User: The target is a bacterial SnoaL-like domain-containing protein, possibly just one domain of it: MLTQEAIKELAIDWYKKLDVHVPMVEVLPLLADAELEMVFPEATVYGYAGFEGWFQRVIRIFFDEVHTVKSVESEISGDKATVKVVVQWEASVWNAPEPFSKRIKCDAFQTWEVKLNDAGKVIISKYIVDGLEYHEGSATL

The starting binder is an antibody Fv: VH: EVQLQESGAELMKPGASVKISCKATGYSITSRWMEWIKQRPGHSLEWIGEIFPGTGRTYYNEKVKGKVTFTADASSNTAYMQLSSLTSEDSAVYYCARGNYYPGYWGQGTTLTVSS VL: DIELTQSPATLSVTPGDSVSLSCRASQSIFSSLHWYQQKSHESPRLLIKYASESMSGIPSRFSGSGSGTDFTLSINSVETEDFGVYFCQQSDGIPRTFGGGTKLDIK

The predicted pose of the binder on its target:
């Protein structure tokens, strides 16, 4: 049964996995495949294949990532929900051959669609980064 | 600079309706949520609800369901709150405010007095 | 609804004192807690967003801390301009809710 607690646990688990750059096999169970749509500032990707391309690029570019969940608000309808997430994202990036890395710190405002899969687990079927608000002193993308 | 200018004070009789306006400058109201907040004298702040003028989506506090209606006009960059079937319990200061889920920029407040 | 309980209701202090104002949520709201100052006959003013992030132009003597359910607004060395009412507000759920306020009075 889909609950607000399960959705909050999904959000926490998702960002923990992103922070430590887990292997793909550990992230994919949190995502739909055929209907997965992810909208990032730089690209829209679909399914596991699209996510893999995005994820492999991100883990090469960004390091020392920290996601801090600020809000998880959901509207549940049956076994589906629309979720609004606010998460603080920190990451470092190094543009070779620059002598120093740059630090990004921003709030990401996101809209997800989640649902229960056949095994009764909550998965993300739509993941939209609606916008970023950079903190003072942050590098920008 | 973001500014929110509310309509002037209202003196109303029980049973009437009133429409409070909130004109925004310094940004487009279609890009942000607009919050509406009530404050009775000597009391805390009470959230009435919010509207996203870009889509017309609204959320209302259940305590005011059926009493309050939000609208917005993108061409005049103005949000509106209508209160119906006024009672003395509606006497308060009403604020509009803008923020991403929290009121960061506040109007000056509109005092509504409902007297018999 | 997410209930926010502020304590104390009134706090009487002498300018120069340091104080802490408490806000407790009825359930975890992560860091979706914001602090406002309201002086007599004025609109509220946002001081701190997301528990600890000071708004531009807010004196450094104001700071916020906490996450989950327990939040604190600290004022180091209170000044006469700081007297008024302080409210906390949560944005993790609908309806958005405010605490009952803490009145900061001169002793």
């Amino acid at each position: 049964m889909l609950t607000q607690e399960a959705i909050k646990e999904l959000a926490i688990d998702w960002y923990k996995k992103l922070d430590v750059h887990v292997p793909m096999v550990e992230v994919l169970p949190l995502l739909a495949d055929a209907e997965l749509e992810m909208v990032f500032p730089e690209a829209t990707v679909y399914g596991y294949a699209g996510f893999e391309g995005w994820f492999q690029r991100v883990i090469r570019i960004f390091f020392d990532e920290v996601h801090t969940v600020k809000s998880v608000e959901s509207e549940i309808s049956g076994d589906k929900a629309t979720v609004k997430v606010v998460v603080q994202w920190e990451a470092s990036v190094w543009n070779a051959p620059e002598p120093f890395s740059k630090r990004i710190k921003c709030d990401a405002f996101q809209t997800w669609e989640v649902k229960l899969n056949d095994a009764g687990k909550v998965i993300i079927s739509k993941y939209i980064v609606d916008g970023l608000e950079y903190h003072e002193g942050s590098a920008t993308l | 600079e973001v500014q929110l200018q509310e309509s002037g004070a209202e003196l109303m009789k029980p049973g009437a309706s009133v429409k409070i306006s909130c004109k925004a400058t310094g940004y487009s109201i279609t890009s942000r949520w607009m919050e509406w907040i009530k404050q009775r004298p000597g009391h805390s702040l009470e959230w009435i609800g919010e509207i996203f003028p870009g889509t017309g989506r609204t959320y209302y506090n259940e305590k005011v369901k059926g009493k309050v209606t939000f609208t917005a006009d993108a061409s005049s960059n103005t949000a509106y709150m209508q209160l119906s079937s006024l009672t003395s319990e509606d006497s308060a200061v009403y604020y509009c405010a803008r923020g991403n889920y929290y009121p960061g920029y506040w109007g000056q407040g509109t005092t509504l007095t409902v007297s018999s | 609804d997410i209930e926010l309980t502020q304590s104390p209701a009134t706090l009487s202090v002498t300018p120069g004192d340091s104080v802490s104002l408490s806000c407790r949520a009825s359930q975890s709201i992560f860091s979706s807690l914001h602090w406002y100052q309201q002086k007599s006959h004025e609109s509220p003013r946002l001081l701190i967003k997301y528990a600890s992030e000071s708004m531009s132009g807010i004196p450094s003597r104001f700071s916020g801390s906490g996450s989950g359910t327990d939040f604190t607004l600290s004022i180091n060395s209170v000044e006469t301009e700081d007297f008024g009412v302080y409210f906390c507000q949560q944005s993790d759920g609908i309806p958005r809710t405010f605490g009952g306020g803490t009145k900061l009075d001169i002793k």

Where do they meet?

Advisor: The site centres on the target's strands, including Val69 to Glu75, Val86, Phe109 and Glu133, with Lys8 and Ile12 on a helix alongside. VL CDR-L1 lies against the stretch around Lys70, CDR-L3 reaches Lys8 and Glu73, and VH touches Glu75, Phe109 and Glu133. Numbering runs sequentially along each chain and follows no antibody scheme. All structures and binding outcomes here are computed, and none comes from an experiment.

User: With the starting design as the baseline, what does VL Asp92 to Ser do?

Advisor: It is predicted to be deleterious, so the baseline stands. Asp92, in CDR-L3, forms a salt bridge with target Lys8 and hydrogen bonds to Ser71 and the backbone of Val72. With Ser, the complex has no reliable predicted arrangement. Being shorter and uncharged, Ser probably cannot tie helix and strand together as the carboxylate does.

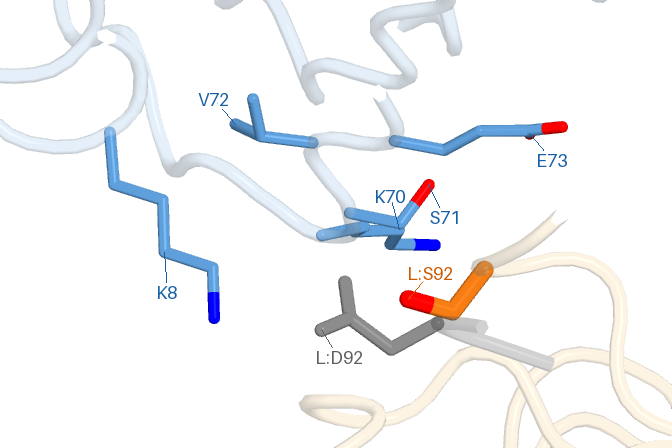
VL Asp92 to Ser near target Lys8, Ser71 and Val72, with the old side chain in gray, the new one in orange and target residues in blue. Dashes in these pictures mark polar contacts in a single prediction; a bond that most other predictions lack is treated as absent in the text.

User: And VL Ile94 to Met?

Advisor: The predicted effect is neutral, and Ile stays. Ile94, also in CDR-L3, rests against target Glu73; Met does the same and reaches Lys84 too. VH Trp33 gains contact with Lys84 and VH Tyr102 a hydrogen bond to Glu133, while VL Ser32 and Asp92 each lose a hydrogen bond to the strand. These shifts may cancel, and neither hydrophobic side chain complements the charge on Glu73.

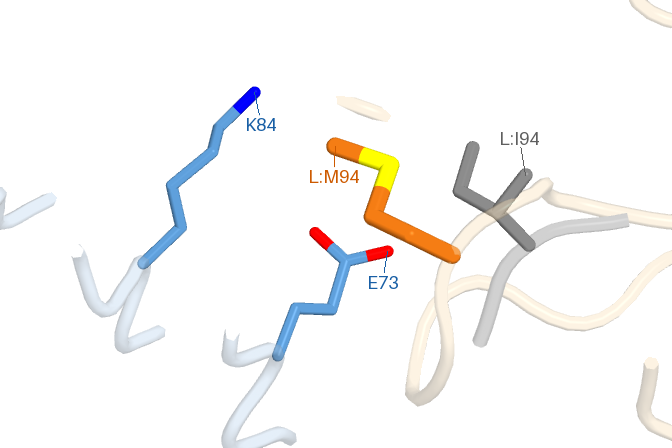
VL Ile94 to Met, with target Glu73 and Lys84.

User: What about VL Ile94 to Arg?

Advisor: This replacement is predicted to be beneficial and enters the baseline. Arg still lies against target Glu73, but adds a salt bridge to it and a hydrogen bond from its own backbone. VH Tyr101 loses contact with Lys84. A long, positive side chain seems to suit this acidic patch better than one that only covers it.

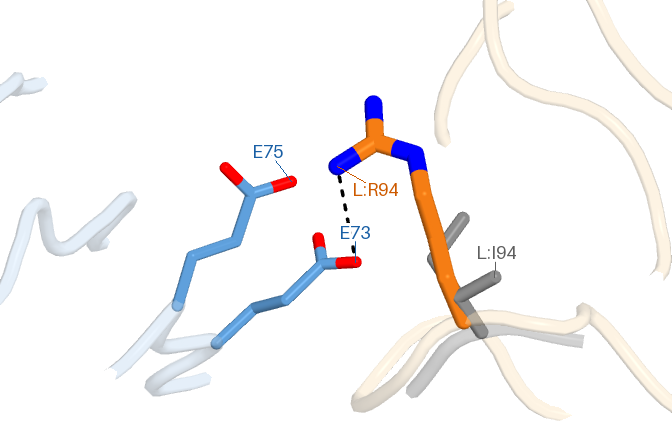
VL Ile94 to Arg, with target Glu73 and Glu75.

User: How does VL Ser28 to Glu fare?

Advisor: The predicted effect is positive, so Glu28 joins Arg94 in the baseline. Both Ser and Glu at this CDR-L1 position hydrogen bond to target Lys8 through their backbone. No new side-chain interaction appears, which leaves the gain unexplained by the contacts.

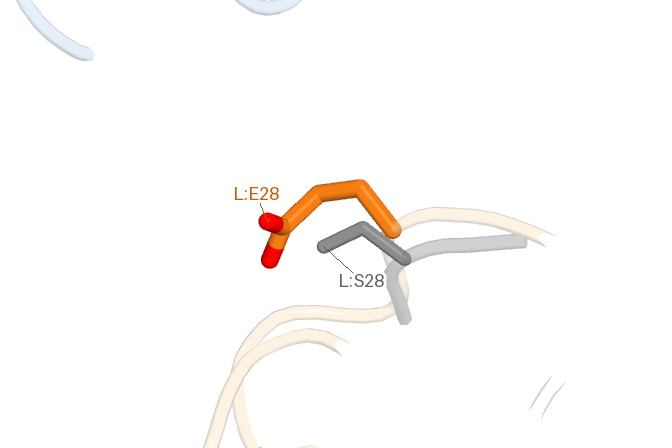
VL Ser28 to Glu, with no target residue near enough to be drawn.

User: What happens with VL Arg96 to Lys?

Advisor: It is predicted to be strongly deleterious, and Arg is retained. Arg96 in CDR-L3 forms a salt bridge with target Glu73, whereas Lys holds no lasting contact with the target. Added packing of VH Tyr101 on Lys84 and VL Tyr50 on Val86 does not compensate. The charge is the same, so the reach and broad hydrogen-bonding head of Arg probably matter.

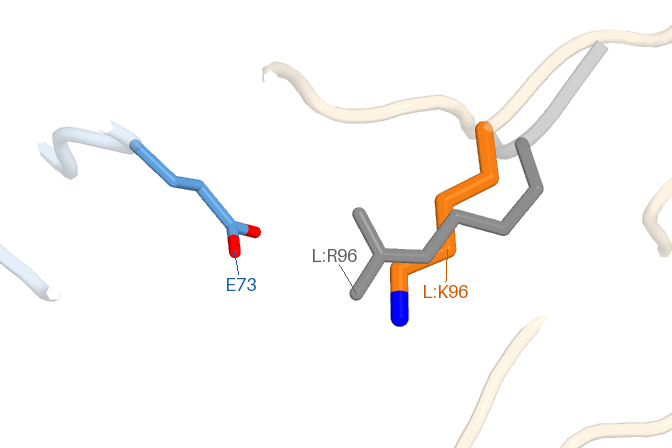
VL Arg96 to Lys, with target Glu73.

User: And VL Gly93 to Ser?

Advisor: Here the predicted effect is negative, and the baseline keeps Gly. Either residue only grazes target Glu73, and the losses fall on other positions. VL Asp92 gives up its hydrogen bonds to Ser71 and the Val72 backbone, and VL Phe30 its contact with Ser71. Gly may allow a CDR-L3 backbone shape that aims Asp92 at the strand.

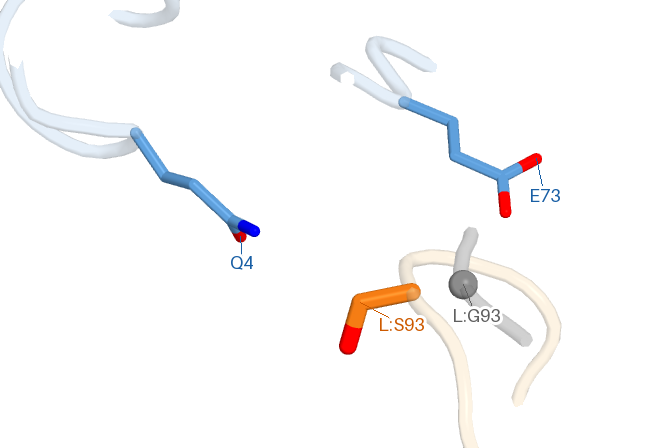
VL Gly93 to Ser, with target Gln4 and Glu73.

User: What does VL Ser32 to Gly do?

Advisor: Its predicted effect is strongly negative, so Ser stays. Ser32 in CDR-L1 pairs backbone to backbone with target Lys70, and also hydrogen bonds to that backbone and to Ser71. The Gly variant cannot be placed on the target with confidence. Removing the hydroxyl and loosening the loop could both undermine this close fit against the strand.

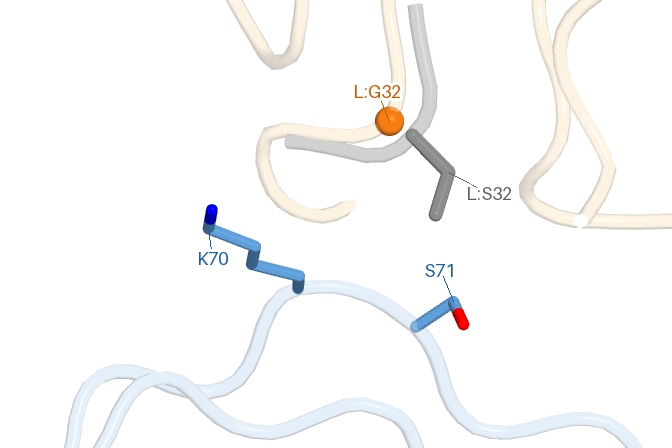
VL Ser32 to Gly, with target Lys70 and Ser71.

User: What if VL Phe30 to Leu is combined with VL Arg94 to Ile?

Advisor: The pair is predicted to be highly deleterious, and neither is kept. In the baseline, Phe30 of CDR-L1 nestles between the helix at target Lys8 and Ile12 and the strand from Val69 to Val72, while Arg94 bonds to Glu73. The variant yields no trustworthy complex. Leu may fill that space less well, and Ile cannot form the salt bridge, but their shares of the loss cannot be separated.

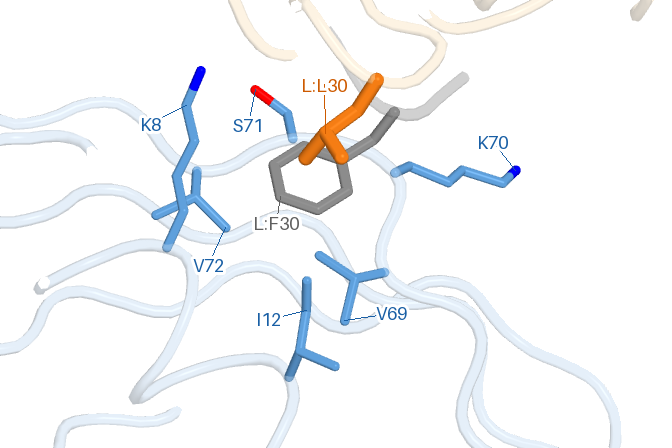
VL Phe30 to Leu, with target Lys8, Ile12 and Val69 to Val72.

User: How about VH Tyr102 to Asn?

Advisor: A large negative effect is predicted, and Tyr remains. Neither Tyr in this baseline nor Asn in the variant touches the target consistently, so the contacts do not account for it. The ring might support the shape of CDR-H3 or the packing between VH and VL, though that is conjecture.

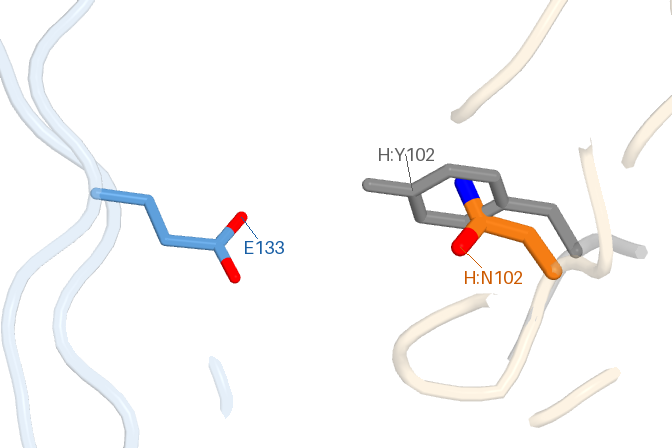
VH Tyr102 to Asn, with target Glu133.

User: And VL Phe30 to Asp?

Advisor: That is predicted to be severely deleterious, leaving the baseline as it is. Phe's packing between helix and strand gives way to a complex with no dependable placement. Although target Lys8 and Lys70 are close, a short, charged side chain is probably a poor match for a surface that includes Ile12, Val69 and Val72.

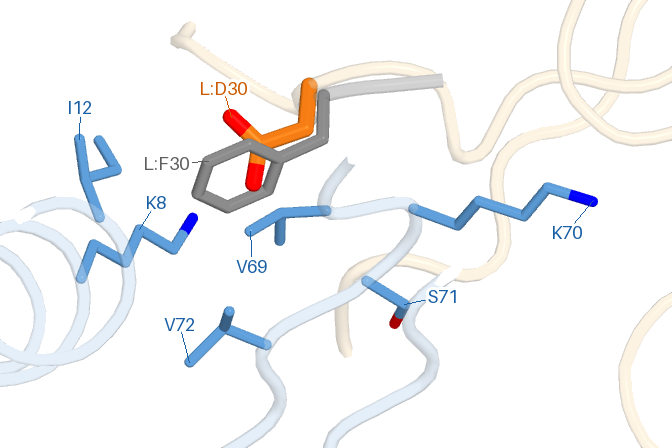
VL Phe30 to Asp, laid onto the baseline's pose, with target Lys8, Ile12 and Val69 to Val72.

User: What about VL Phe30 to Met?

Advisor: The predicted effect is again strongly negative, and Phe stays. Where Phe spans target Lys8, Ile12 and the strand, Met leaves the binding arrangement uncertain. Hydrophobicity alone thus seems insufficient. Taken with Asp and, less cleanly, Leu, this suggests that the site prefers a broad, rigid ring.

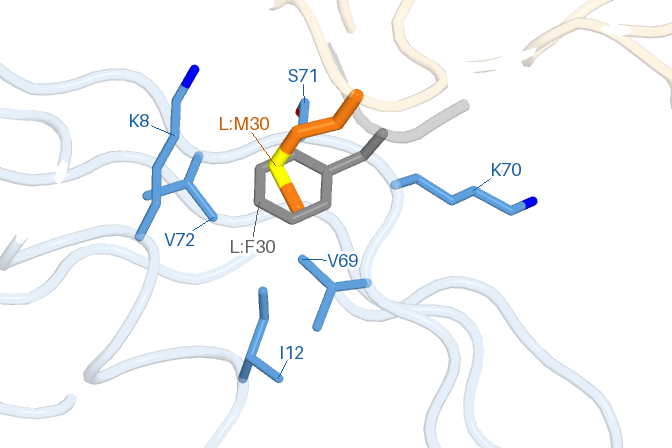
VL Phe30 to Met, with target Lys8, Ile12 and Val69 to Val72.

User: What does VL Ser31 to Asp do?

Advisor: This variant is predicted to be very deleterious and is set aside. Ser31 makes a backbone-to-backbone hydrogen bond with target Lys70, while the Asp variant has no convincing modelled complex. Asp has the same backbone groups, so its added bulk or charge may disturb the way CDR-L1 sits on the strand.

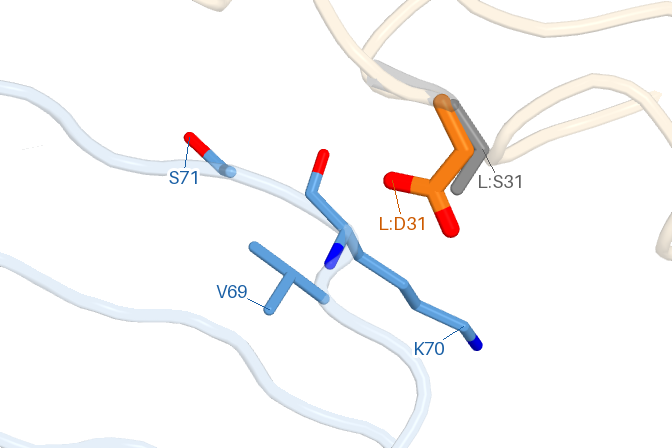
VL Ser31 to Asp, laid onto the baseline's pose, with target Val69, Lys70 and Ser71.

User: And VL Arg94 to Phe?

Advisor: The predicted effect is large and negative, so Arg is kept. Phe leans on target Glu73 but loses both the salt bridge and the backbone hydrogen bond. VH Tyr59 also loses its hydrogen bond to Glu75, and VL Arg96 ends up near the like-charged Lys84. As with Ile and Met, packing alone appears to offer less than charge pairing here.

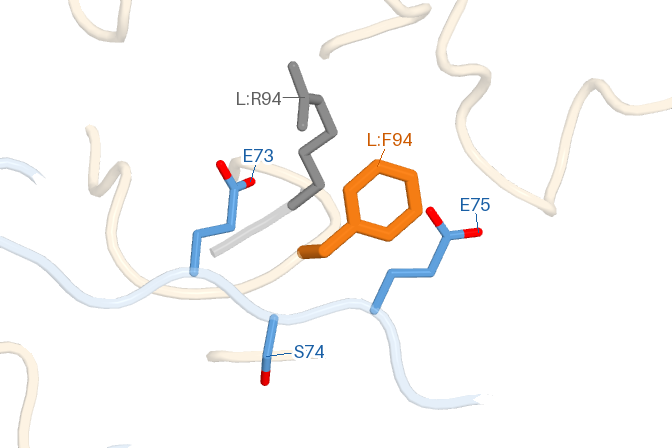
VL Arg94 to Phe, with target Glu73, Ser74 and Glu75.

User: What about VL Ser91 to Arg together with VL Pro95 to Leu?

Advisor: Together they are predicted to be beneficial, and both enter the baseline. In CDR-L3, position 91 only brushes target Ser71 and Glu73 before and after, and position 95 has no persistent contact either way. Elsewhere, VH Tyr102 gains a hydrogen bond to Glu133, VL Ser32 packs against Ser71 and VL Tyr50 against Val86. Hydrogen bonds from VH Tyr59 to Glu75 and from VL Ser32 to the Lys70 backbone are lost, though the backbone pairing of Ser32 remains. The loop may settle differently, but neither replacement can be credited alone.

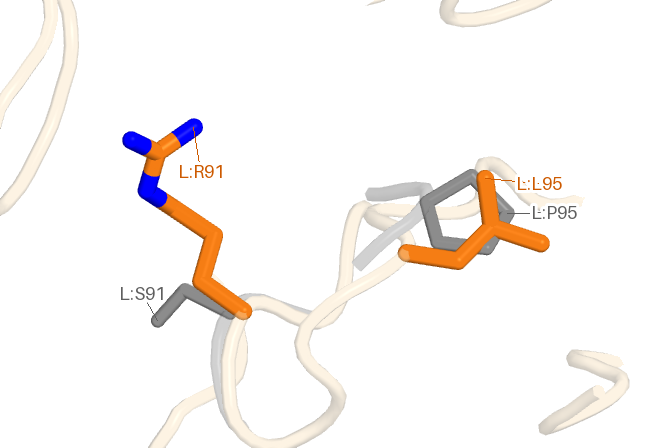
VL Ser91 to Arg and Pro95 to Leu, with no target residue near enough to be drawn.

User: And VL Glu28 to Tyr?

Advisor: It is predicted to be neutral, and Glu stays. The backbone hydrogen bond to target Lys8 persists, while VH Tyr102 loses its bond to Glu133. Since Tyr does about as well, negative charge is unlikely to be the whole reason for Glu's earlier advantage over Ser.

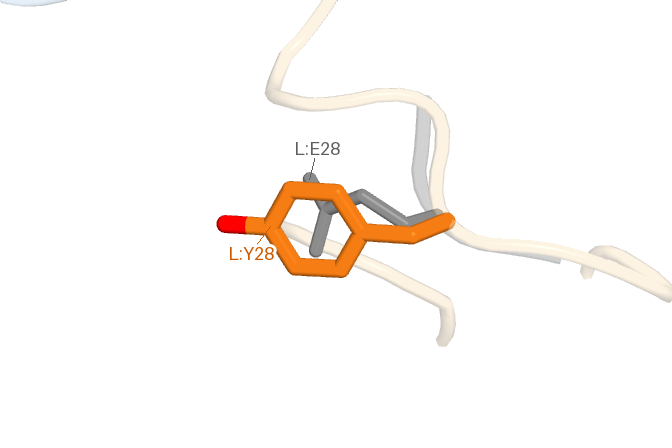
VL Glu28 to Tyr, with no target residue near enough to be drawn.

User: Which design is best overall?

Advisor: It carries VL Ser28 to Glu, Ser91 to Arg, Ile94 to Arg and Pro95 to Leu, with VH unchanged. It is predicted to bind far better than the start, with a confidently modelled interface. Its sequence is: VH: EVQLQESGAELMKPGASVKISCKATGYSITSRWMEWIKQRPGHSLEWIGEIFPGTGRTYYNEKVKGKVTFTADASSNTAYMQLSSLTSEDSAVYYCARGNYYPGYWGQGTTLTVSS VL: DIELTQSPATLSVTPGDSVSLSCRASQEIFSSLHWYQQKSHESPRLLIKYASESMSGIPSRFSGSGSGTDFTLSINSVETEDFGVYFCQQRDGRLRTFGGGTKLDIK

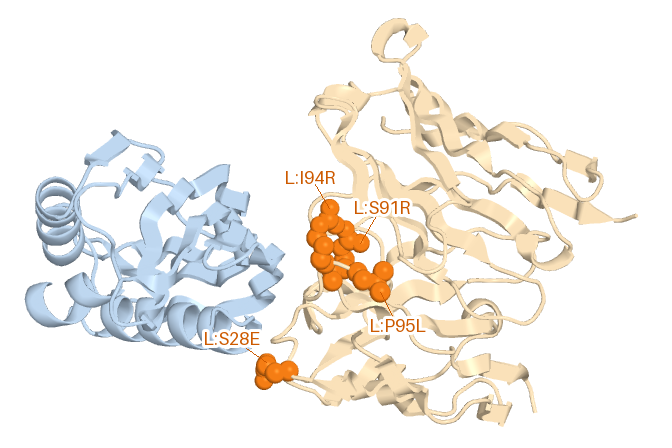
The whole final complex, with the target in pale blue, the binder in pale orange and the side chains that differ from the start as orange spheres.

User: So what does this target want from a binder?

Advisor: The predictions favor an interface carried mainly by VL. In CDR-L1, that means the ring of Phe30 between the target's helix and strand, and small Ser31 and Ser32 pairing with the Lys70 backbone. In CDR-L3, they favor acidic Asp92 for Lys8, Ser71 and Val72, with Gly93 beside it. Arg94 and Arg96 both pair with Glu73, and in the final design Arg94 also reaches Glu75. Arg91 and Leu95 are favored as a pair, and position 28 accepts Glu or Tyr. VH contributes Tyr101 against Phe109 and Tyr102 near Glu133.

The predictions argue against non-aromatic replacements at VL 30, Asp at 31, Gly at 32, Ser at 92 or 93, hydrophobic side chains in place of Arg94, and Asn at VH 102. Even a conservative swap, such as Lys for VL Arg96, can be costly in the predictions.